# Substitutions in a minibinder against a Hungatella hathewayi carrier domain-containing protein

Target sequence: MRVKEIKEGEVVMIVDELIRNNEKAALLLSEIKNLPREQLTVENLLPLLRQVVQLKLMTTDDTVTDLKKLIIQSIRLQDIRMQNLSKELIQQQLQKQDCHRTSLIAHKKVLLVLFLEQELGVTLSDDEAVDAWTIEELAKVLVLHLKGEGIHGH

Starting binder sequence: MILDGFSPEEKSNILFKYYFGESDKYSDDSKNMTEEELEKDLDFSIENFGDYYVVSQGIDDEEKKEERKKRLKKRLKYFFKKQKKKQ

Structure prediction before any mutation:
């Protein structure tokens, strides 16, 4: 009884943090969306977008702008946090999840961009969404779309 | 809060599928996959990520959920096809 309740409490805390971070990230993106047009610049977006990426990826590193490195860091940090869960529960879930041939890095990157598109109300082209691998590259493309100058996706 | 709709077991399953559901988290075999194999892998991934997608995107409308899953699949297919052409 107590062991299951302790494990469930720890999982609830991690998922609760993820949800709160998504809500905070959406508020920051609303700040970007509400900037006056003359303030829609890469320089003004970068600090807010950096915070959004940190929240979504659940990382505190503010010195790295490479999204692949940040995603790898995020995966490693969550692996450490999950070490507190029961080995029995982890082994049961691993047996169910061993069929993926496409990387978690790619999935998390695409999810991040879809979240940005959703919250900012923009639709990047597939090329723009796939080719942006730094926070600055994301900011450049987002500024263009927020000003109505971007190449629209399908 | 959005979490009120999920039991601790459901939350654990969502988190686990997102962070441990891949045999190799850092690399992929996409360049060696046919389009049919990629399609099946992505369908499996969306089925396993679906609950996480709801949690991470704040989407609660069933029509919007299905639209987002289709958009996710389309973007992932484009991502992997583009990487294959760069070879």
């Amino acid at each position: 009884m107590r062991v299951k309740e302790i494990k469930e409490g720890e999982v609830v805390m991690i998922v609760d943090e993820l949800i709160r971070n998504n809500e905070k990230a959406a508020l920051l993106l609303s700040e970007i969306k509400n900037l006056p047009r003359e303030q829609l610049t890469v320089e003004n977006l970068l600090p807010l977008l950096r915070q959004v990426v940190q929240l979504k990826l659940m990382t505190t590193d503010d010195t790295v702008t490479d999204l692949k490195k940040l995603i790898i860091q995020s995966i490693r940090l969550q692996d450490i946090r999950m070490q507190n869960l029961s080995k029995e529960l982890i082994q049961q879930q691993l047996q169910k999840q061993d069929c993926h041939r496409t990387s978690l890095i790619a999935h998390k990157k695409v999810l991040l961009v879809l979240f940005l598109e959703q919250e900012l109300g923009v639709t990047l082209s597939d090329d723009e969404a796939v080719d942006a691998w730094t926070i600055e590259e994301l900011a450049k493309v987002l500024v263009l779309h927020l000003k109505g100058e971007g190449i629209h996706g399908h | 809060m959005i979490l009120d709709g999920f039991s601790p077991e459901e939350k654990s399953n969502i988190l686990f599928k997102y962070y441990f559901g891949e045999s190799d988290k850092y690399s992929d075999d996409s360049k060696n996959m046919t389009e049919e194999e990629l399609e099946k892998d992505l369908d499996f991934s969306i089925e396993n990520f679906g609950d996480y997608y709801v949690v991470s995107q704040g989407i609660d409308d069933e029509e919007k959920k299905e639209e987002r899953k289709k958009r996710l699949k389309k973007r992932l297919k484009y991502f992997f096809k583009k990487q294959k052409k760069k070879q």

All structures and effects described here were computed, and none was measured.

## 1. Y53H and Q57L

The Y53H and Q57L changes in the binder were predicted to hurt binding. His53 kept the tyrosine's contact with target Leu111. Leu57 retained the glutamine's contacts with target Phe115 and Gln118 and added packing against Leu111 and Leu114. These contacts did not explain the decline, and the starting binder remained the parent sequence.

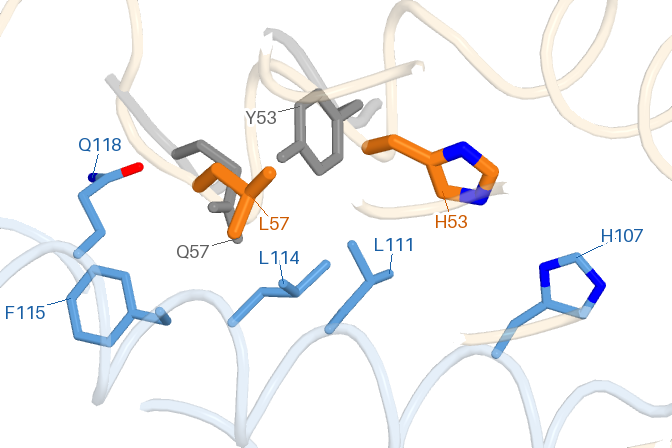
Q57L and Y53H near target Leu111, Leu114 and Phe115, with old side chains gray, new ones orange and target residues blue. Only one of the repeated predictions is pictured each time, with dashes for its possible hydrogen bonds; only those that persist from model to model count as bonds in the text.

## 2. V55L and L72V

The V55L/L72V mutant was predicted to bind more avidly than the parent sequence. In helix 2, Leu55 still touched target Ile19 and also reached Leu18. In helix 3, the shorter Val72 lost target Val110 but kept Leu111 and Leu114. Fuller hydrophobic packing at position 55 may have helped, though neither substitution was tested alone. Both were carried forward.

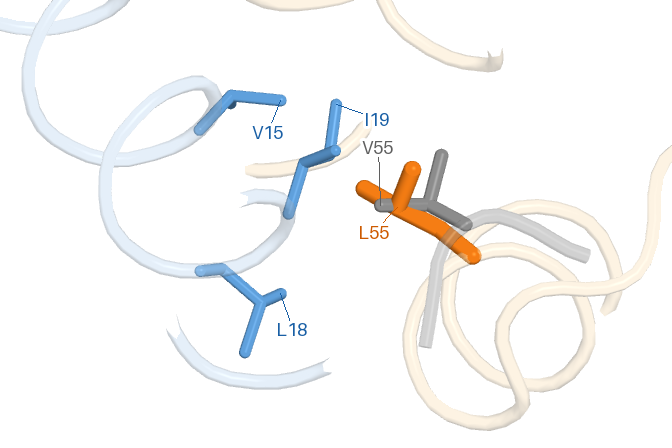
V55L beside target Val15, Leu18 and Ile19.

## 3. P8Y and S45K

P8Y and S45K, compared with the new parent sequence, produced equivalent predicted binding. Both original residues had only grazed the target. Tyr8 found no lasting partner, while Lys45 hydrogen-bonded to target Thr102 and packed against His107. The added contacts brought no net benefit, and neither substitution was kept.

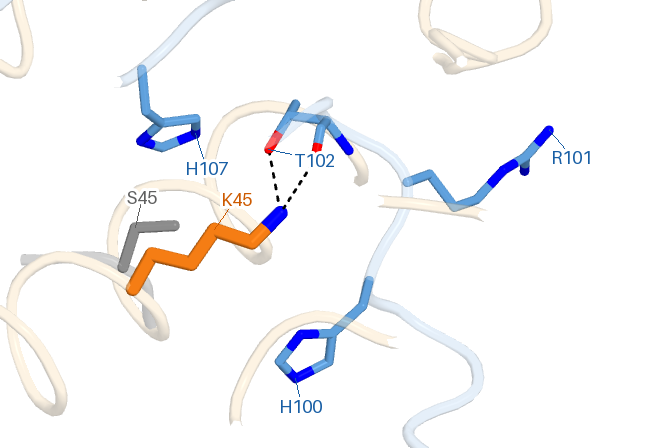
S45K near target Thr102 and His107.

## 4. K11Y, Y53T and I59A

The K11Y, Y53T and I59A changes were predicted to hurt binding. Tyr11 gave up the lysine's salt bridge with target Asp16 and lay against Leu89 instead. Thr53 lost the tyrosine's hydrogen bond to target His107 and its packing on Leu111, and Ala59 lost a faint contact with Gln118. The binder shifted, perhaps for want of these anchors, and the mutant was discarded.

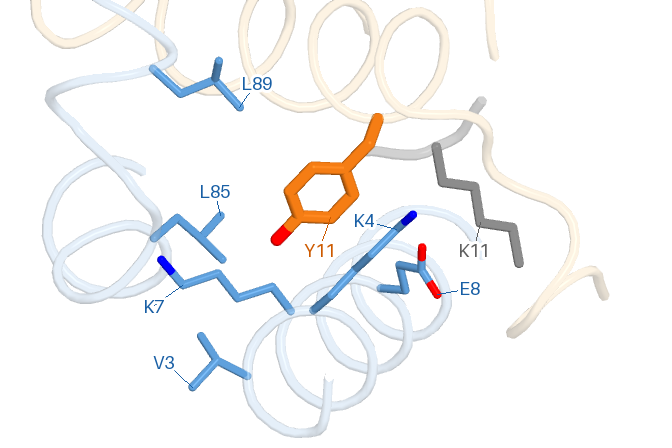
K11Y near target Leu85 and Leu89, with the old binder overlaid on the new pose.

## 5. F16M and Y19E

The F16M/Y19E mutant was expected to bind about as well as the parent sequence. Met16 preserved the phenylalanine's contacts with target Met82, Leu85 and Leu89, suggesting that a flexible hydrophobic chain could replace the ring. Glu19 traded packing on target Met82 for contact with Gln78 and a salt bridge to Lys108. Neither was retained.

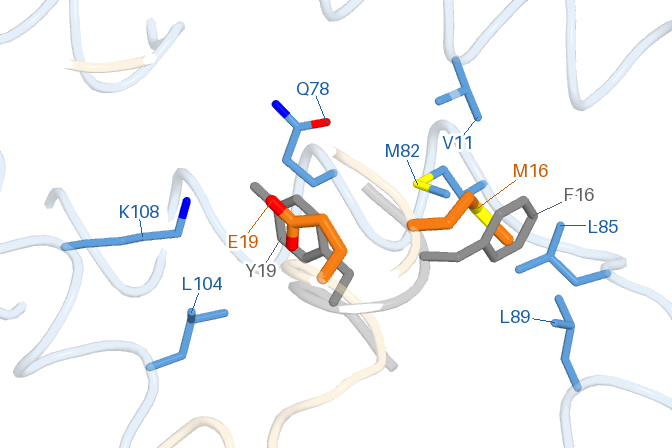
F16M and Y19E near target Met82, Leu89 and Lys108.

## 6. S23P, S56G and I59V

S23P, S56G and I59V, compared with the parent sequence, produced looser predicted binding. Gly56 lost the serine's backbone hydrogen bonds to target Asn22 and Lys56, possibly because glycine destabilized helix 2. Pro23 and Val59 lost marginal contacts with target His100 and Gln118, respectively. The pose shifted, and the parent sequence stood.

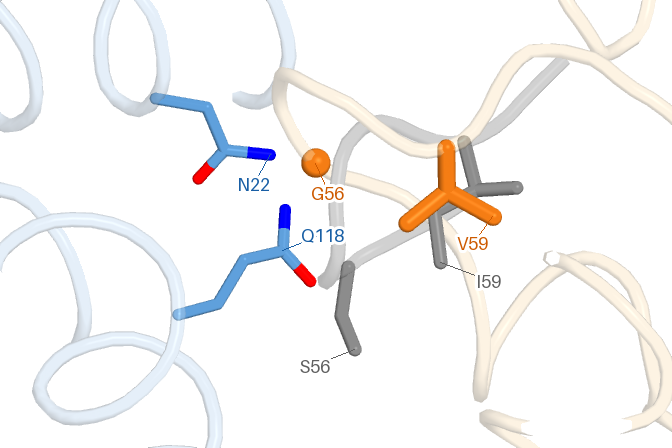
S56G and I59V near target Asn22 and Gln118, with the old binder overlaid on the new pose.

## 7. E9D, L15K and F49H

The E9D, L15K and F49H changes were predicted to hurt binding severely, and no reliable complex emerged. Binder Glu9 and Phe49 had been peripheral, whereas Leu15 had packed against target Val11, Ile14 and Val15. A charge on that hydrophobic patch was a plausible, unproven cause. The mutant was dropped.

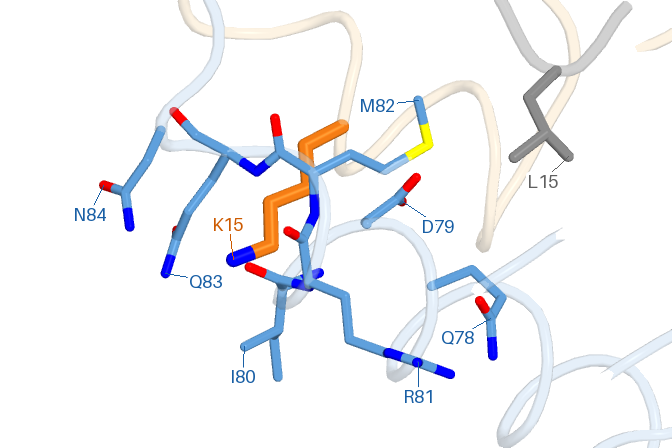
L15K near target Gln78, Asp79 and Met82, with the mutant overlaid on the earlier pose.

## 8. S27E and Q57N

The S27E/Q57N mutant was expected to bind less avidly than the parent sequence. Glu27 lost the serine's light contact with target Ser103. Asn57, one carbon shorter than glutamine, still reached target Phe115 and Gln118 but lost Leu114 and a hydrogen bond to the Leu111 backbone. Binder Lys25 also lost its backbone bond to target Leu104, so the cause was unclear. Neither substitution was kept.

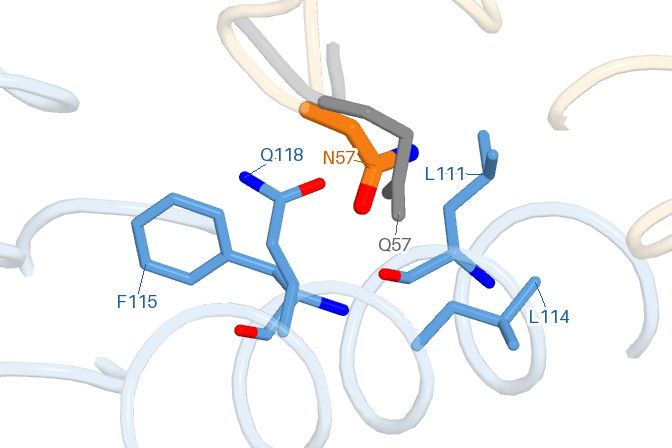
Q57N beside target Leu111, Leu114, Phe115 and Gln118.

## 9. M1Y, S30Y and F80R

M1Y, S30Y and F80R, compared with the parent sequence, produced far looser predicted binding, with no dependable pose. Binder Met1 had touched target Glu23, Ser30 had skimmed Arg101, and Phe80 had packed against Thr102 and Ala106. Arginine may have been too polar for the phenylalanine's site, although the tyrosines could have contributed. All three were discarded.

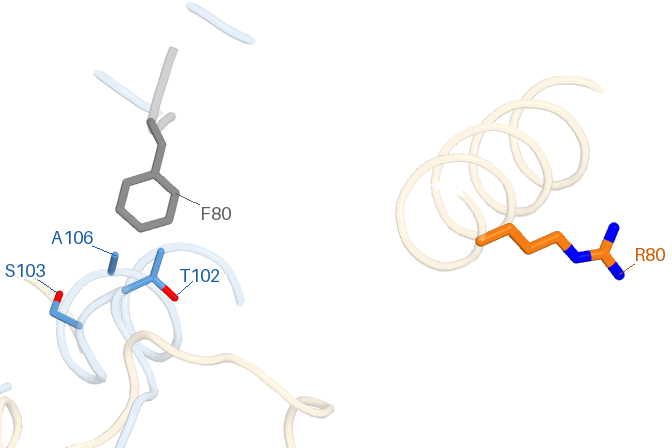
F80R near target Thr102, Ser103 and Ala106, with the mutant overlaid on the earlier pose.

## 10. K11M, Q57N and L76V

The K11M, Q57N and L76V changes were predicted to hurt binding greatly. Met11 lost the salt bridge to target Asp16 and packing on Val15. Asn57 kept only its packing against target Phe115, while Val76 still touched His107 and Val110. The combined loss of polar contacts may have been responsible. The parent sequence was unchanged.

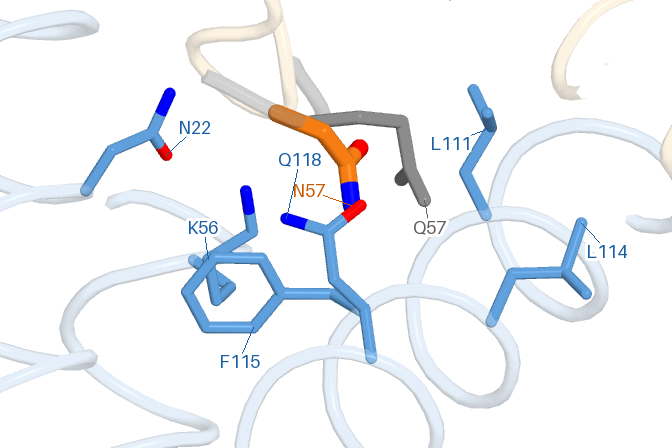
Q57N near target Leu114, Phe115 and Gln118.

## 11. N13L, G21K and D41E

The N13L/G21K/D41E mutant was predicted to bind more avidly than the parent sequence. Leu13 reached target Ile14, giving a previously idle helix 1 position a hydrophobic partner. Lys21 packed against target His100, which glycine had only brushed. Glu41 kept the aspartate's hydrogen bonds to target Arg101 and Thr102 and extended to Cys99 and His100. No single substitution could be credited, and all three entered the parent sequence.

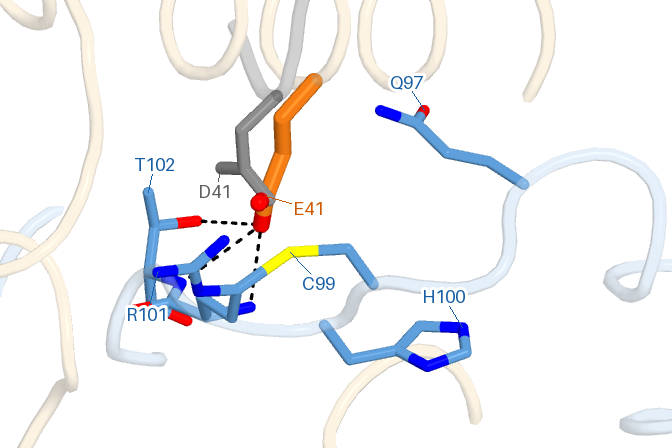
D41E beside target Cys99, His100, Arg101 and Thr102.

## 12. M33V and F44L

M33V and F44L, compared with the updated parent sequence, produced equivalent predicted binding. Val33 still packed against target Arg101, and Leu44 against Gln97, so smaller hydrophobic side chains apparently sufficed. Binder Glu37 lost its salt bridge to target Arg101 without a net penalty. Neither substitution was carried forward.

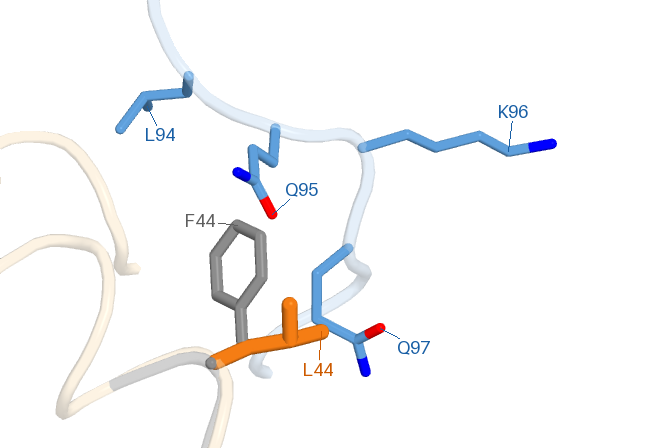
F44L near target Leu94 and Gln97.

## 13. I2V, E9N and E22R

The I2V, E9N and E22R changes were predicted to be neutral for binding. Val2 kept the contact with target Leu89, and position 9 stayed peripheral. Arg22 removed a negative charge near target Asp79 but only grazed Gln97 and His100. Relieving that apparent repulsion gave no overall gain, and the parent sequence stood.

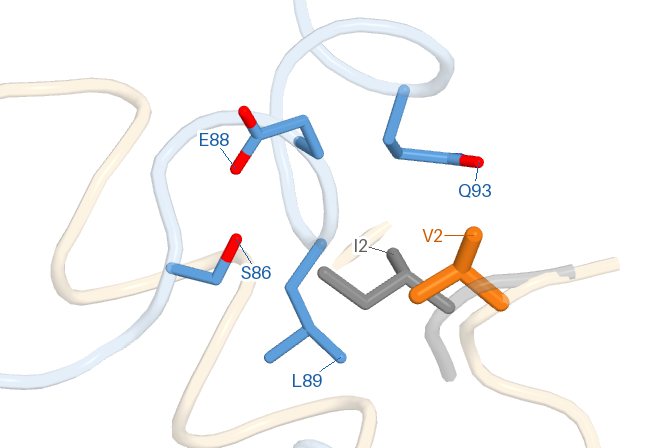
I2V near target Leu89 and Gln93.

## 14. D24E, E41D and Q57N

The D24E/E41D/Q57N mutant was expected to bind about as well as the parent sequence. Glu24 turned glancing contacts into hydrogen bonds with target His100 and Leu104. Asp41 retreated to target Thr102 alone, and Asn57 lost its bond to the Phe115 backbone. Gains may have offset losses, but asparagine at 57 was evidently tolerable here. The mutant was not adopted.

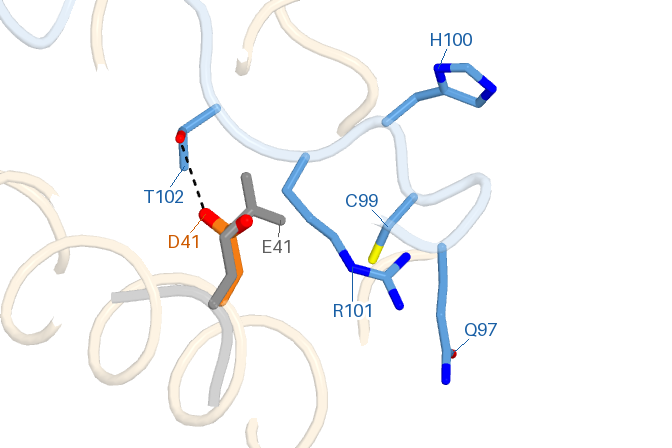
E41D beside target His100, Arg101 and Thr102.

## 15. Y52L and Y53H

Y52L and Y53H, compared with the parent sequence, produced much looser predicted binding. Both tyrosines had packed against target Leu111. Leu52 lost that contact, while His53 kept it but no longer hydrogen-bonded to target His107. The smaller side chains probably covered this surface less well, so both tyrosines stayed.

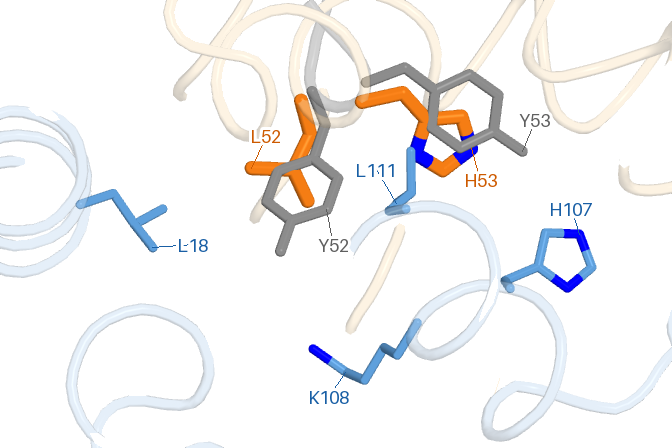
Y52L and Y53H near target Leu18, His107 and Leu111.

## 16. K17F, E41D and F79Y

The K17F, E41D and F79Y changes were predicted to be neutral for binding. Phe17 exchanged a salt bridge with target Asp79 for packing on Gln78. Tyr79 lost target Val110 but kept Ala106, Val130 and Trp133. Asp41 again held only target Thr102, suggesting that glutamate's extra reach was dispensable. None was retained.

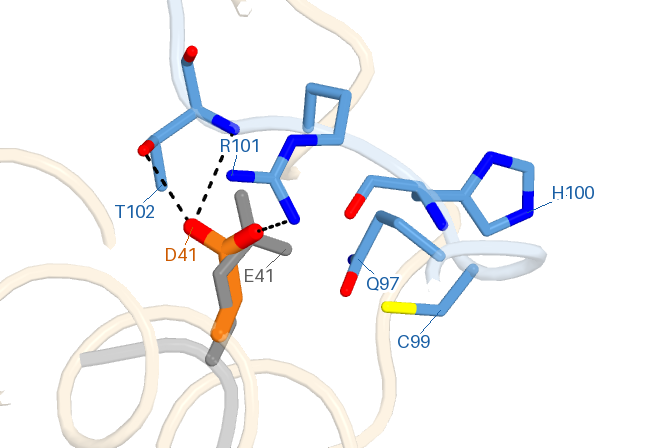
E41D near target Cys99, His100 and Thr102.

## 17. L13F and R71Q

The L13F/R71Q mutant was expected to bind about as well as the parent sequence. The larger Phe13 spread from target Ile14 onto Val15 and Met82, while Gln71 largely withdrew from Leu114. The effects may have canceled, or both may have been small. The parent sequence was kept.

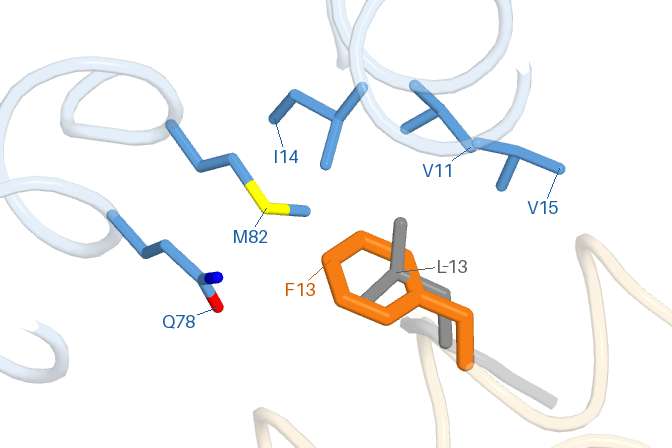
L13F beside target Ile14, Val15 and Met82.

## 18. Q57V and I59S

Q57V and I59S, compared with the parent sequence, produced equivalent predicted binding. Val57 kept its packing on target Leu114 but none of the glutamine's hydrogen bonds, which therefore seemed inessential in this background. Ser59 loosened the contact with target Gln118, and binder Arg71 gained a hydrogen bond there. Neither substitution was kept.

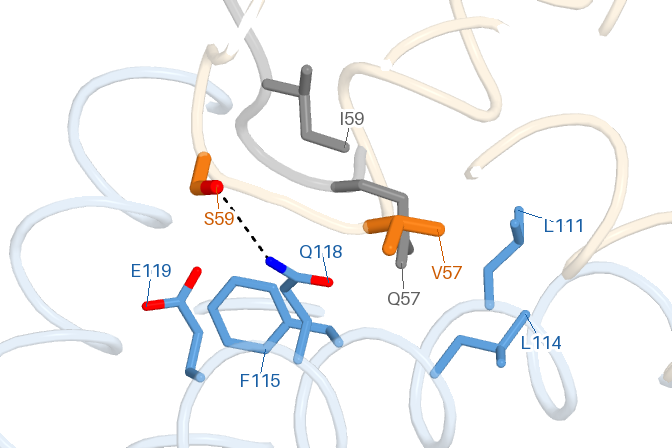
Q57V and I59S near target Leu114, Phe115 and Gln118.

## The final binder

Mutant 11 was the best design overall. It carried N13L, G21K, D41E, V55L and L72V and was predicted to bind more tightly than the starting binder.

Final sequence: MILDGFSPEEKSLILFKYYFKESDKYSDDSKNMTEEELEKELDFSIENFGDYYVLSQGIDDEEKKEERKKRVKKRLKYFFKKQKKKQ

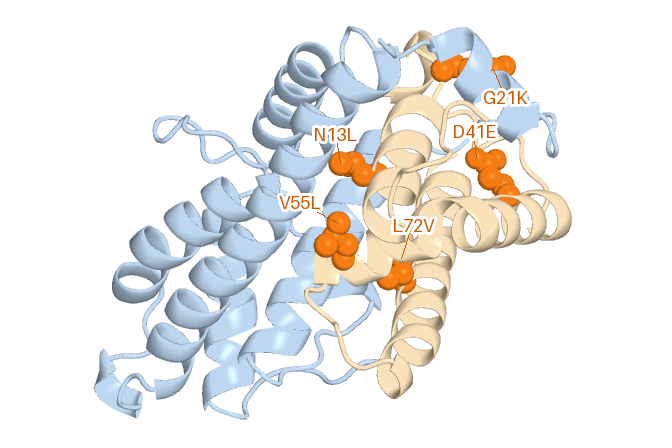
The final complex, with the target pale blue, the binder pale orange and substituted side chains as orange spheres.

## What the predictions favored

The predictions favored broad hydrophobic coverage of the target's helices, although grouped substitutions left individual contributions uncertain. Binder Leu13 and Leu55 covered target Ile14, Val15, Leu18 and Ile19. Binder Tyr52 and Tyr53 met target Leu111, with Tyr53 also hydrogen-bonding to His107. Helix 3 set Val72, Leu76, Phe79 and Phe80 against the target surface that included Ala106, Val110, Leu114 and Trp133.

Polar contacts complemented this packing. The target loop around Arg101 and Thr102 suited acidic binder residues at 29 and 41, where either aspartate or glutamate served. Binder Arg75 and Lys82 paired with target Glu117, Asp126, Asp127 and Asp131.

The models argued for keeping Tyr53 and Lys11, since every mutant replacing either fared worse, though Lys11 had no steady contact in the final complex. They also cautioned against charge at hydrophobic positions 15 and 80, leucine at 52 and glycine at 56. Positions 33 and 44 accepted smaller hydrophobic residues, and tolerance at 57 and 59 varied with the background. Extra contacts alone did not ensure tighter predicted binding.